User: A phenylalanine lies among leucines on the strands of my target, a jacalin-type lectin domain protein from asterids. My starting design is a 90-residue minibinder.

Target: METQKMLIKLGSIENTQGEVWDHQGKTEVAEIFISYGDHVINFVQFLYVENECLVLSERQGSTTIGKFFTLVKLNYPDEFLTSITGTCGLHAGRIVVKSITFGTNQGVRGPFGNKNAGVNIVGDTVFNFLMGKDRQCFGGFHGSTIKGVLESIGVYVKPTTTPRKT

Starting binder: MEERRRRRRRRISKKAFEKMIDYLEELIKEADLSDSDIEVLEEEVEELKEIAKGASNEEELLEAYQEFRKLIRKIVEIANRRKEEEEEEQ

Predicted complex (target, then binder):
Amino acid sequence: METQKMLIKLGSIENTQGEVWDHQGKTEVAEIFISYGDHVINFVQFLYVENECLVLSERQGSTTIGKFFTLVKLNYPDEFLTSITGTCGLHAGRIVVKSITFGTNQGVRGPFGNKNAGVNIVGDTVFNFLMGKDRQCFGGFHGSTIKGVLESIGVYVKPTTTPRKT
Amino acid sequence: MEERRRRRRRRISKKAFEKMIDYLEELIKEADLSDSDIEVLEEEVEELKEIAKGASNEEELLEAYQEFRKLIRKIVEIANRRKEEEEEEQ
Repeated sequence: METQKMLIKLGSIENTQGEVWDHQGKTEVAEIFISYGDHVINFVQFLYVENECLVLSERQGSTTIGKFFTLVKLNYPDEFLTSITGTCGLHAGRIVVKSITFGTNQGVRGPFGNKNAGVNIVGDTVFNFLMGKDRQCFGGFHGSTIKGVLESIGVYVKPTTTPRKT
Repeated sequence: MEERRRRRRRRISKKAFEKMIDYLEELIKEADLSDSDIEVLEEEVEELKEIAKGASNEEELLEAYQEFRKLIRKIVEIANRRKEEEEEEQ
């Protein structure tokens, strides 16, 4: 299949200090495995659907389980991602992702990480990447990892392509 | 049940389960578990491998997937309990 549509990359950071990973084109998510602590996301790993088959991504982050670990099972195919929100900030001398919340057409999954995401955290920044209302707007995750934790996370967004019928 | 919904359900292959089993084995190694917990969990992983190997259709593989999720949850619960115990000792 030829990919001729432009994807909009949200959440890129300048001067990334860690290792970049990129799942461009992985548009269907069945489950998310996430390990996190009070100040960091230790790893994320995605169970994608490609050609109607489950595909487990590489683990992005630590080789060890942090303080918490959660399985985020989406009710695929009826449930799909519509947003990702969270916080980034300084921890142990590095900018890291501190919390993530996954928004879907069926609700909110999370927050994972700092429970006070986006509330009165000096020096932290909030990210809020809205992908759209349609199931086909999500174009895959990307991000970076540094010293065994998540440094950044973002998404690709497809412009809507559903033809209007009238 | 709508036919469209059934046709869009994810399929699970034995190769996908092999990668999921590898993930469980990585988690067990990296979770800082006691030797006795590791031994029990590794036996349960071997049982899951046999279930997946014996599966003859997608429904049986979907059942194995549910056992996979239960086992991950068990690994996580054991690991979290150990970390809570370590914090209380401080």

Model: All structures and effects here come from computation, not experiment. Each round is compared with the best design so far. Substituted residues are the binder's, and the partners they touch are the target's.

User: In the first helix, Tyr23 rests against Phe33, Gln45, Leu56 and Arg59, and Leu27 against Ile65 and Phe69. Does the Tyr23Phe, Leu27Lys variant hold the target more tightly?

Model: Seemingly not; its predicted grip loosens, and no reliable pose emerges. Losing the hydroxyl or putting charge against hydrophobic partners could be responsible.

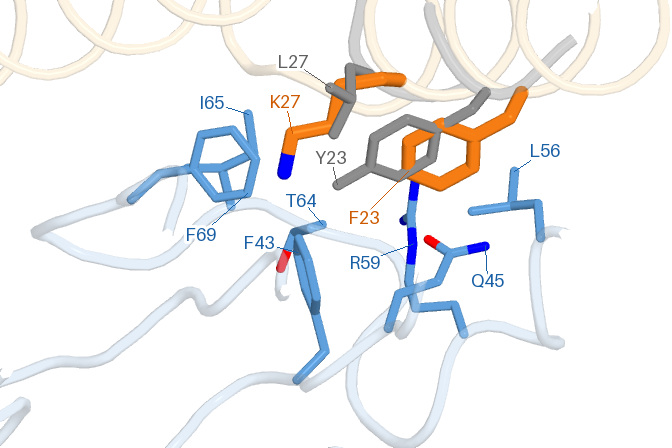
Tyr23Phe and Leu27Lys overlaid on the earlier pose near Gln45 and Phe69, with old side chains gray, new ones orange and target residues blue. Here and below, any dashes link polar atoms that lie close in one sampled model; the description keeps to bonds found in a majority of the models.

User: Arg10, in a loop, touches Ala30, Val49, Leu54 and Tyr76. Tyr65, in the third helix, contacts Leu47 and hydrogen-bonds to Glu31. Does Arg10Asn with Leu27Phe and Tyr65Ser lose affinity?

Model: Yes, predicted affinity falls. With the pose uncertain, no single substitution can be blamed.

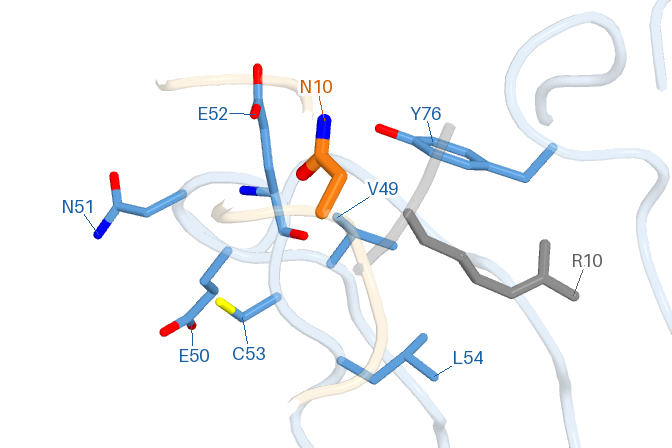
Arg10Asn overlaid on the earlier pose near Val49, Leu54 and Tyr76.

User: Phe68, in the third helix, leans on the target's Phe33. What does Phe68Val do?

Model: It leaves predicted binding about unchanged and is not kept. Valine makes no lasting contact, but the binder's Met20 now reaches Phe33, perhaps compensating.

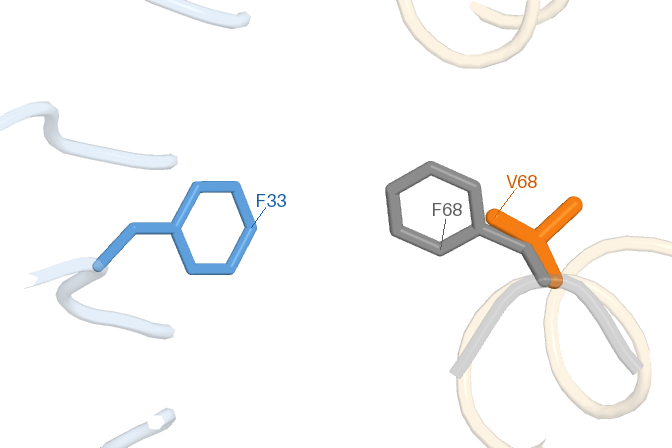
Phe68Val beside the target's Phe33.

User: Arg10 also sits near the target's Lys73, while Met20 in the first helix grazes Leu47, Leu54 and Leu56. Do Arg10Leu and Met20Leu make a better or worse binder?

Model: A better one, as predicted, and both carry forward. Leu10 contacts Val49, Glu52, Leu54 and Tyr76, and Leu20 settles against Leu56. Leucine probably suits these largely hydrophobic surroundings, and a repulsion from Lys73 disappears.

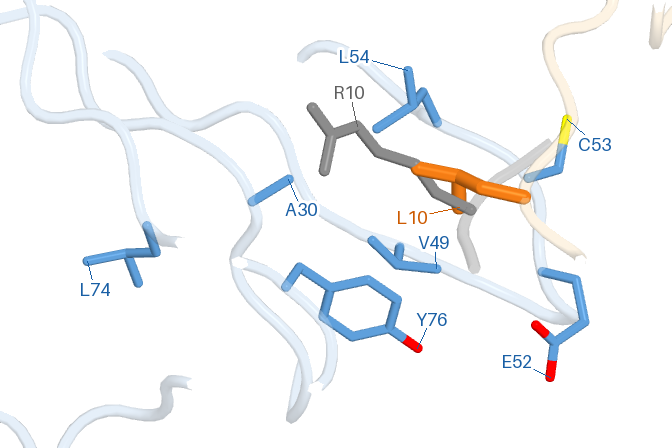
Arg10Leu among Val49, Leu54 and Tyr76.

User: Near that new Leu10, Ile12 touches Leu54. Does Leu10Glu with Ile12Phe grip more tightly?

Model: Seemingly not; the modelled grip loosens greatly, without a dependable pose. Glutamate may suit the hydrophobic patch poorly, or phenylalanine may crowd it.

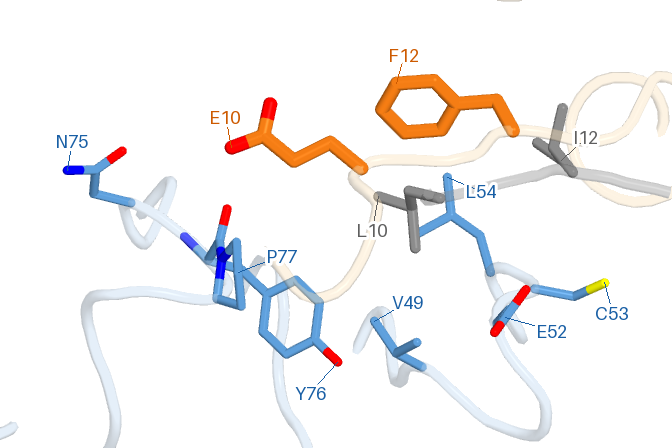
Leu10Glu and Ile12Phe near Val49, Leu54 and Tyr76.

User: Tyr65 bonds to Glu31 and touches Leu47 and Leu54. Asn80, along the same helix, hydrogen-bonds to Phe69's backbone. Does Tyr65Glu with Asn80Lys lose affinity?

Model: Yes, computed affinity drops and the pose is unclear. Glu65 might repel Glu31, and Lys80 might forfeit the backbone bond.

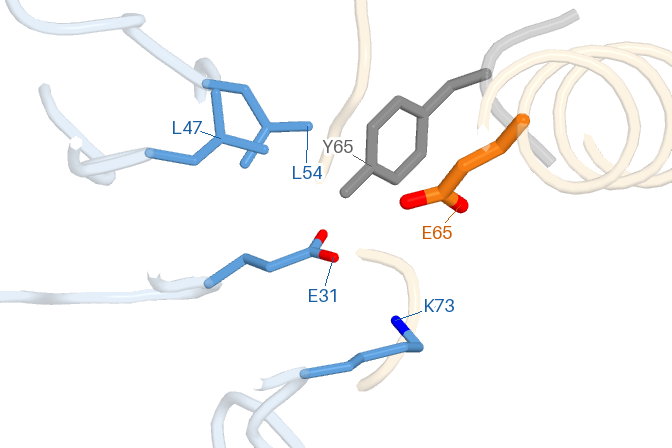
Tyr65Glu near Glu31, Leu47 and Leu54.

User: Arg73 and Ala79, in the third helix, have no steady partners. What do Arg73Glu and Ala79Gln do?

Model: They greatly enhance predicted binding, and both are kept. Glu73 forms a salt bridge with the target's Lys73, while Gln79 brushes Ile65, Gly66, Lys67 and Phe69. Elsewhere, the binder's Tyr23 gains a hydrogen bond to Gln45, and its Glu30 a salt bridge with Arg59. Charge pairing plausibly helps, though neither substitution is tested alone.

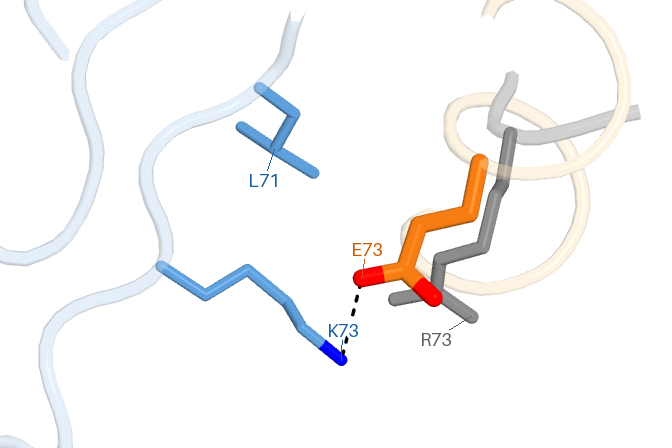
Arg73Glu beside the target's Leu71 and Lys73.

User: Loop residue Arg11 pairs its backbone with Glu52 and Leu54, bonds to Asn51's backbone, touches Cys53 and forms a salt bridge with Glu52. Is Arg11Glu better or worse?

Model: Far worse in the prediction, with no trustworthy pose. Reversing the charge probably turns attraction to Glu52 into repulsion, unsettling the backbone pairing.

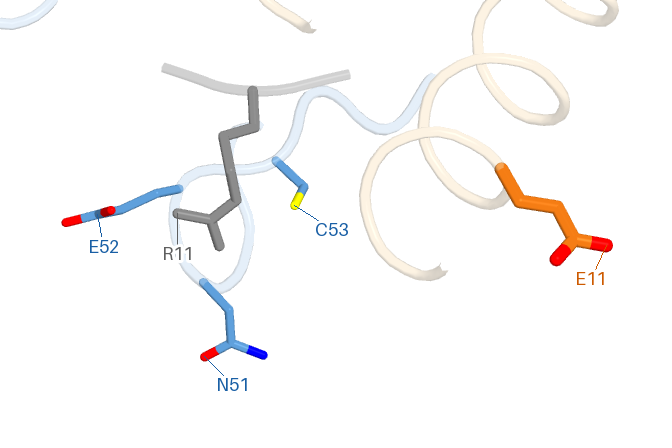
Arg11Glu overlaid on the earlier pose near Asn51, Glu52 and Cys53.

User: Leu10 sits against Val49, Leu54 and Tyr76, and Leu27 against Ile65 and Phe69. Does Leu10Met with Leu27Ala hold on more tightly?

Model: Seemingly not; the predicted hold is much weaker. The binder shifts, Met10 meets Leu47 and Leu54, and Ala27 retains only Phe69. Arg11 loses its bonds to the Asn51 and Glu52 backbones, and Tyr23 its bond to Gln45. The two leucines may help fix the binder's position.

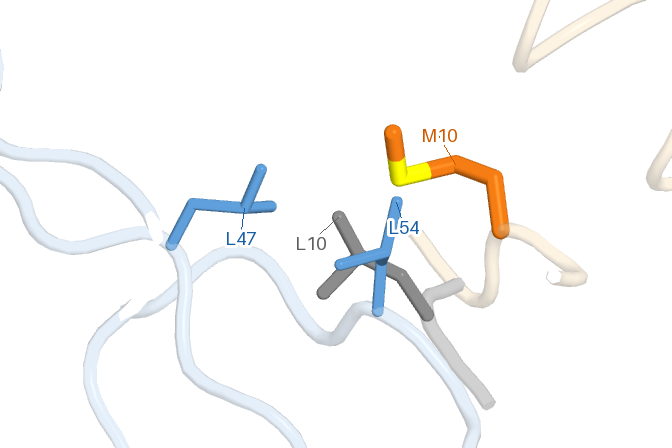
Leu10Met near Leu47 and Leu54, with the old binder overlaid on the new pose.

User: Arg11 still bonds around Glu52, Ala16 in the first helix skims Leu54, and Glu87 in the third has no steady partner. Does combining Arg11Glu, Ala16Trp and Glu87Gly lose affinity?

Model: Yes, a large loss is predicted, with no convincing pose. Arg11Glu does that alone, so this says little about the other two.

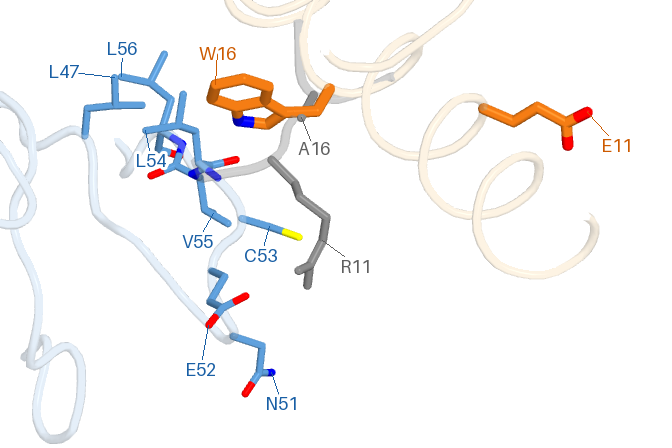
Arg11Glu and Ala16Trp overlaid on the earlier pose near Glu52 and Leu54.

User: Tyr23 touches Phe33 and Leu56 and bonds to Gln45, while Asn80 now only grazes Phe69. What do Tyr23Phe and Asn80Glu do?

Model: They impair predicted binding. Phe23 contacts Phe33, Gln45 and Phe69 but cannot make the hydrogen bond, Glu80 finds no partner, and the binder's Ile72 leaves Phe33. The missing hydroxyl is a plausible cause, though not isolated.

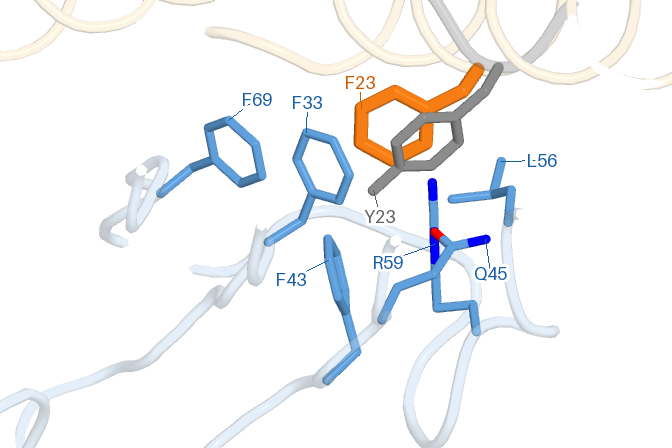
Tyr23Phe among Phe33, Gln45 and Phe69.

User: Is Tyr23Val alone, at that same spot, better or worse?

Model: Worse, by prediction. Valine only skims Gln45, Leu56 and Arg59, apparently lacking both the ring's reach and the hydroxyl's bond.

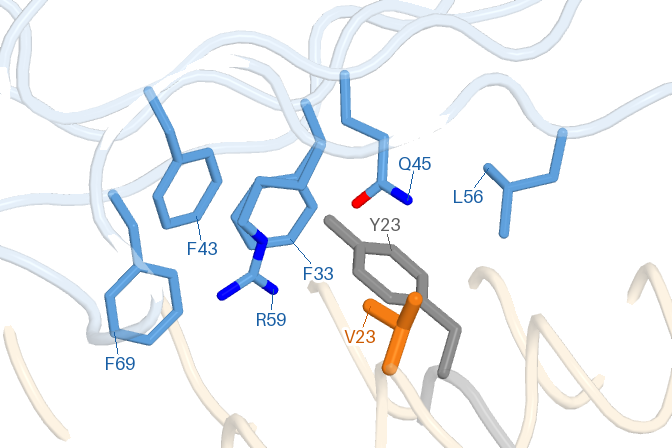
Tyr23Val near Phe33, Gln45, Leu56 and Arg59.

User: Lys19, in the first helix, lightly touches Leu56. Does Lys19Arg grip more tightly?

Model: Seemingly yes; the predicted grip tightens, and it is kept. Arg19 lies against Leu56, probably because its longer, flat-ended side chain offers more surface.

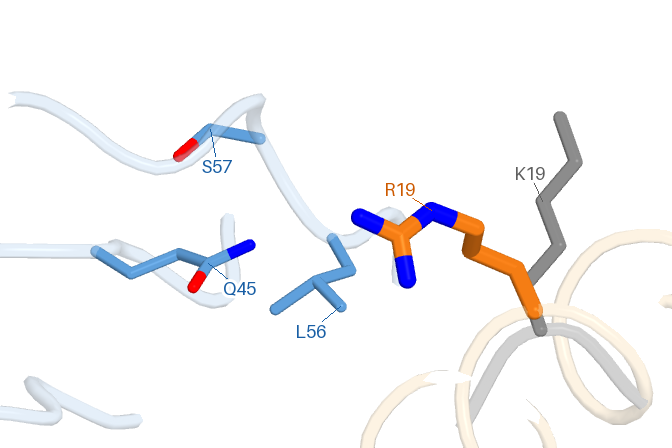
Lys19Arg near Gln45, Leu56 and Ser57.

User: In the binder's loops, Arg9 grazes Glu52, while Arg7 and Asp32 have no steady partners. Does Arg7Glu with Arg9Asn and Asp32Arg lose affinity?

Model: Yes, predicted affinity falls sharply, leaving no credible pose. Those sparse contacts don't explain it, though losing positive charge near Glu52 might contribute.

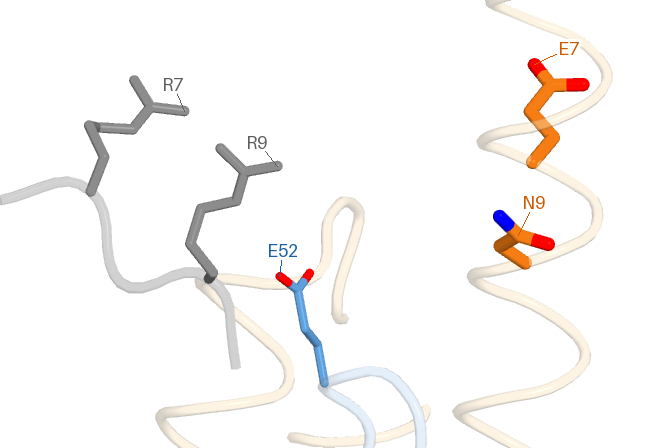
Arg9Asn and Arg7Glu overlaid on the earlier pose near Glu52.

User: Tyr65 bonds to Glu31 and touches Leu47 and Leu54, Phe68 touches Phe33, and Ile72 touches Phe33, Phe69 and Leu71. What do Tyr65Ala, Phe68Arg and Ile72Val do?

Model: They enhance predicted binding, and all are kept. Ala65 loses its contacts, Arg68 forms a salt bridge with Glu31, and Val72 retains isoleucine's partners. The binder's Leu20 also reaches Leu47, and Tyr23 bonds to Arg59. The new charge pair may outweigh the lost rings, but the substitutions share the credit.

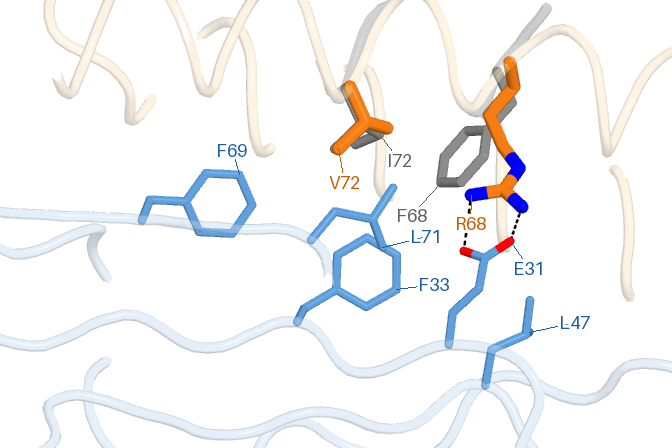
Ile72Val and Phe68Arg near Glu31, Phe33, Phe69 and Leu71.

User: Which design is best overall, and what does this target want?

Model: This latest one, predicted to bind far better than the start, with a confidently modelled interface.

Final binder: MEERRRRRRLRISKKAFERLIDYLEELIKEADLSDSDIEVLEEEVEELKEIAKGASNEEELLEAAQERRKLVEKIVEIQNRRKEEEEEEQ

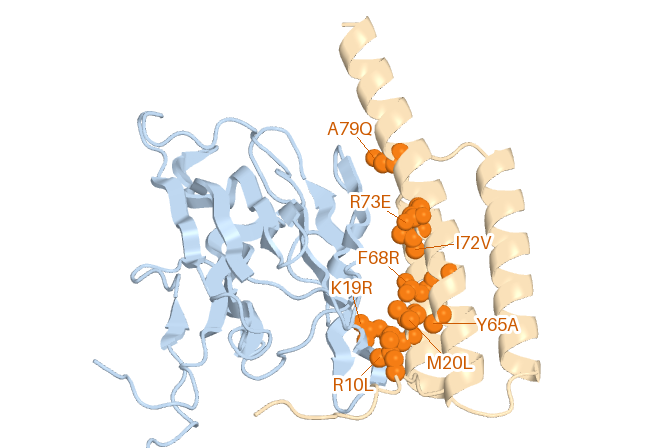
The final complex, with the target pale blue, the binder pale orange and side chains differing from the start as orange spheres.

The predictions favor a hydrophobic centre: binder Leu10 and Ile12 on the target's Leu54, Leu20 on Leu47 and Leu56, and Leu27, Val72, Ile75 and Val76 around Phe69. Position 23 favors tyrosine, its ring against Phe33 and its hydroxyl bonding to Gln45 and Arg59.

Around that centre, they favor complementary charges: binder Arg68 and Arg69 with Glu31, Glu73 with Lys73, and Glu30 with Arg59. Binder Arg11, Arg19, Gln79 and Asn80 add hydrogen bonds to the target's backbone.

They argue against glutamate at binder position 11 and valine at 23. Less certainly, since these came in combinations, avoid replacing Leu10 or Leu27, removing the Tyr23 hydroxyl, putting an acid at 65 or stripping the leading loop of its arginines.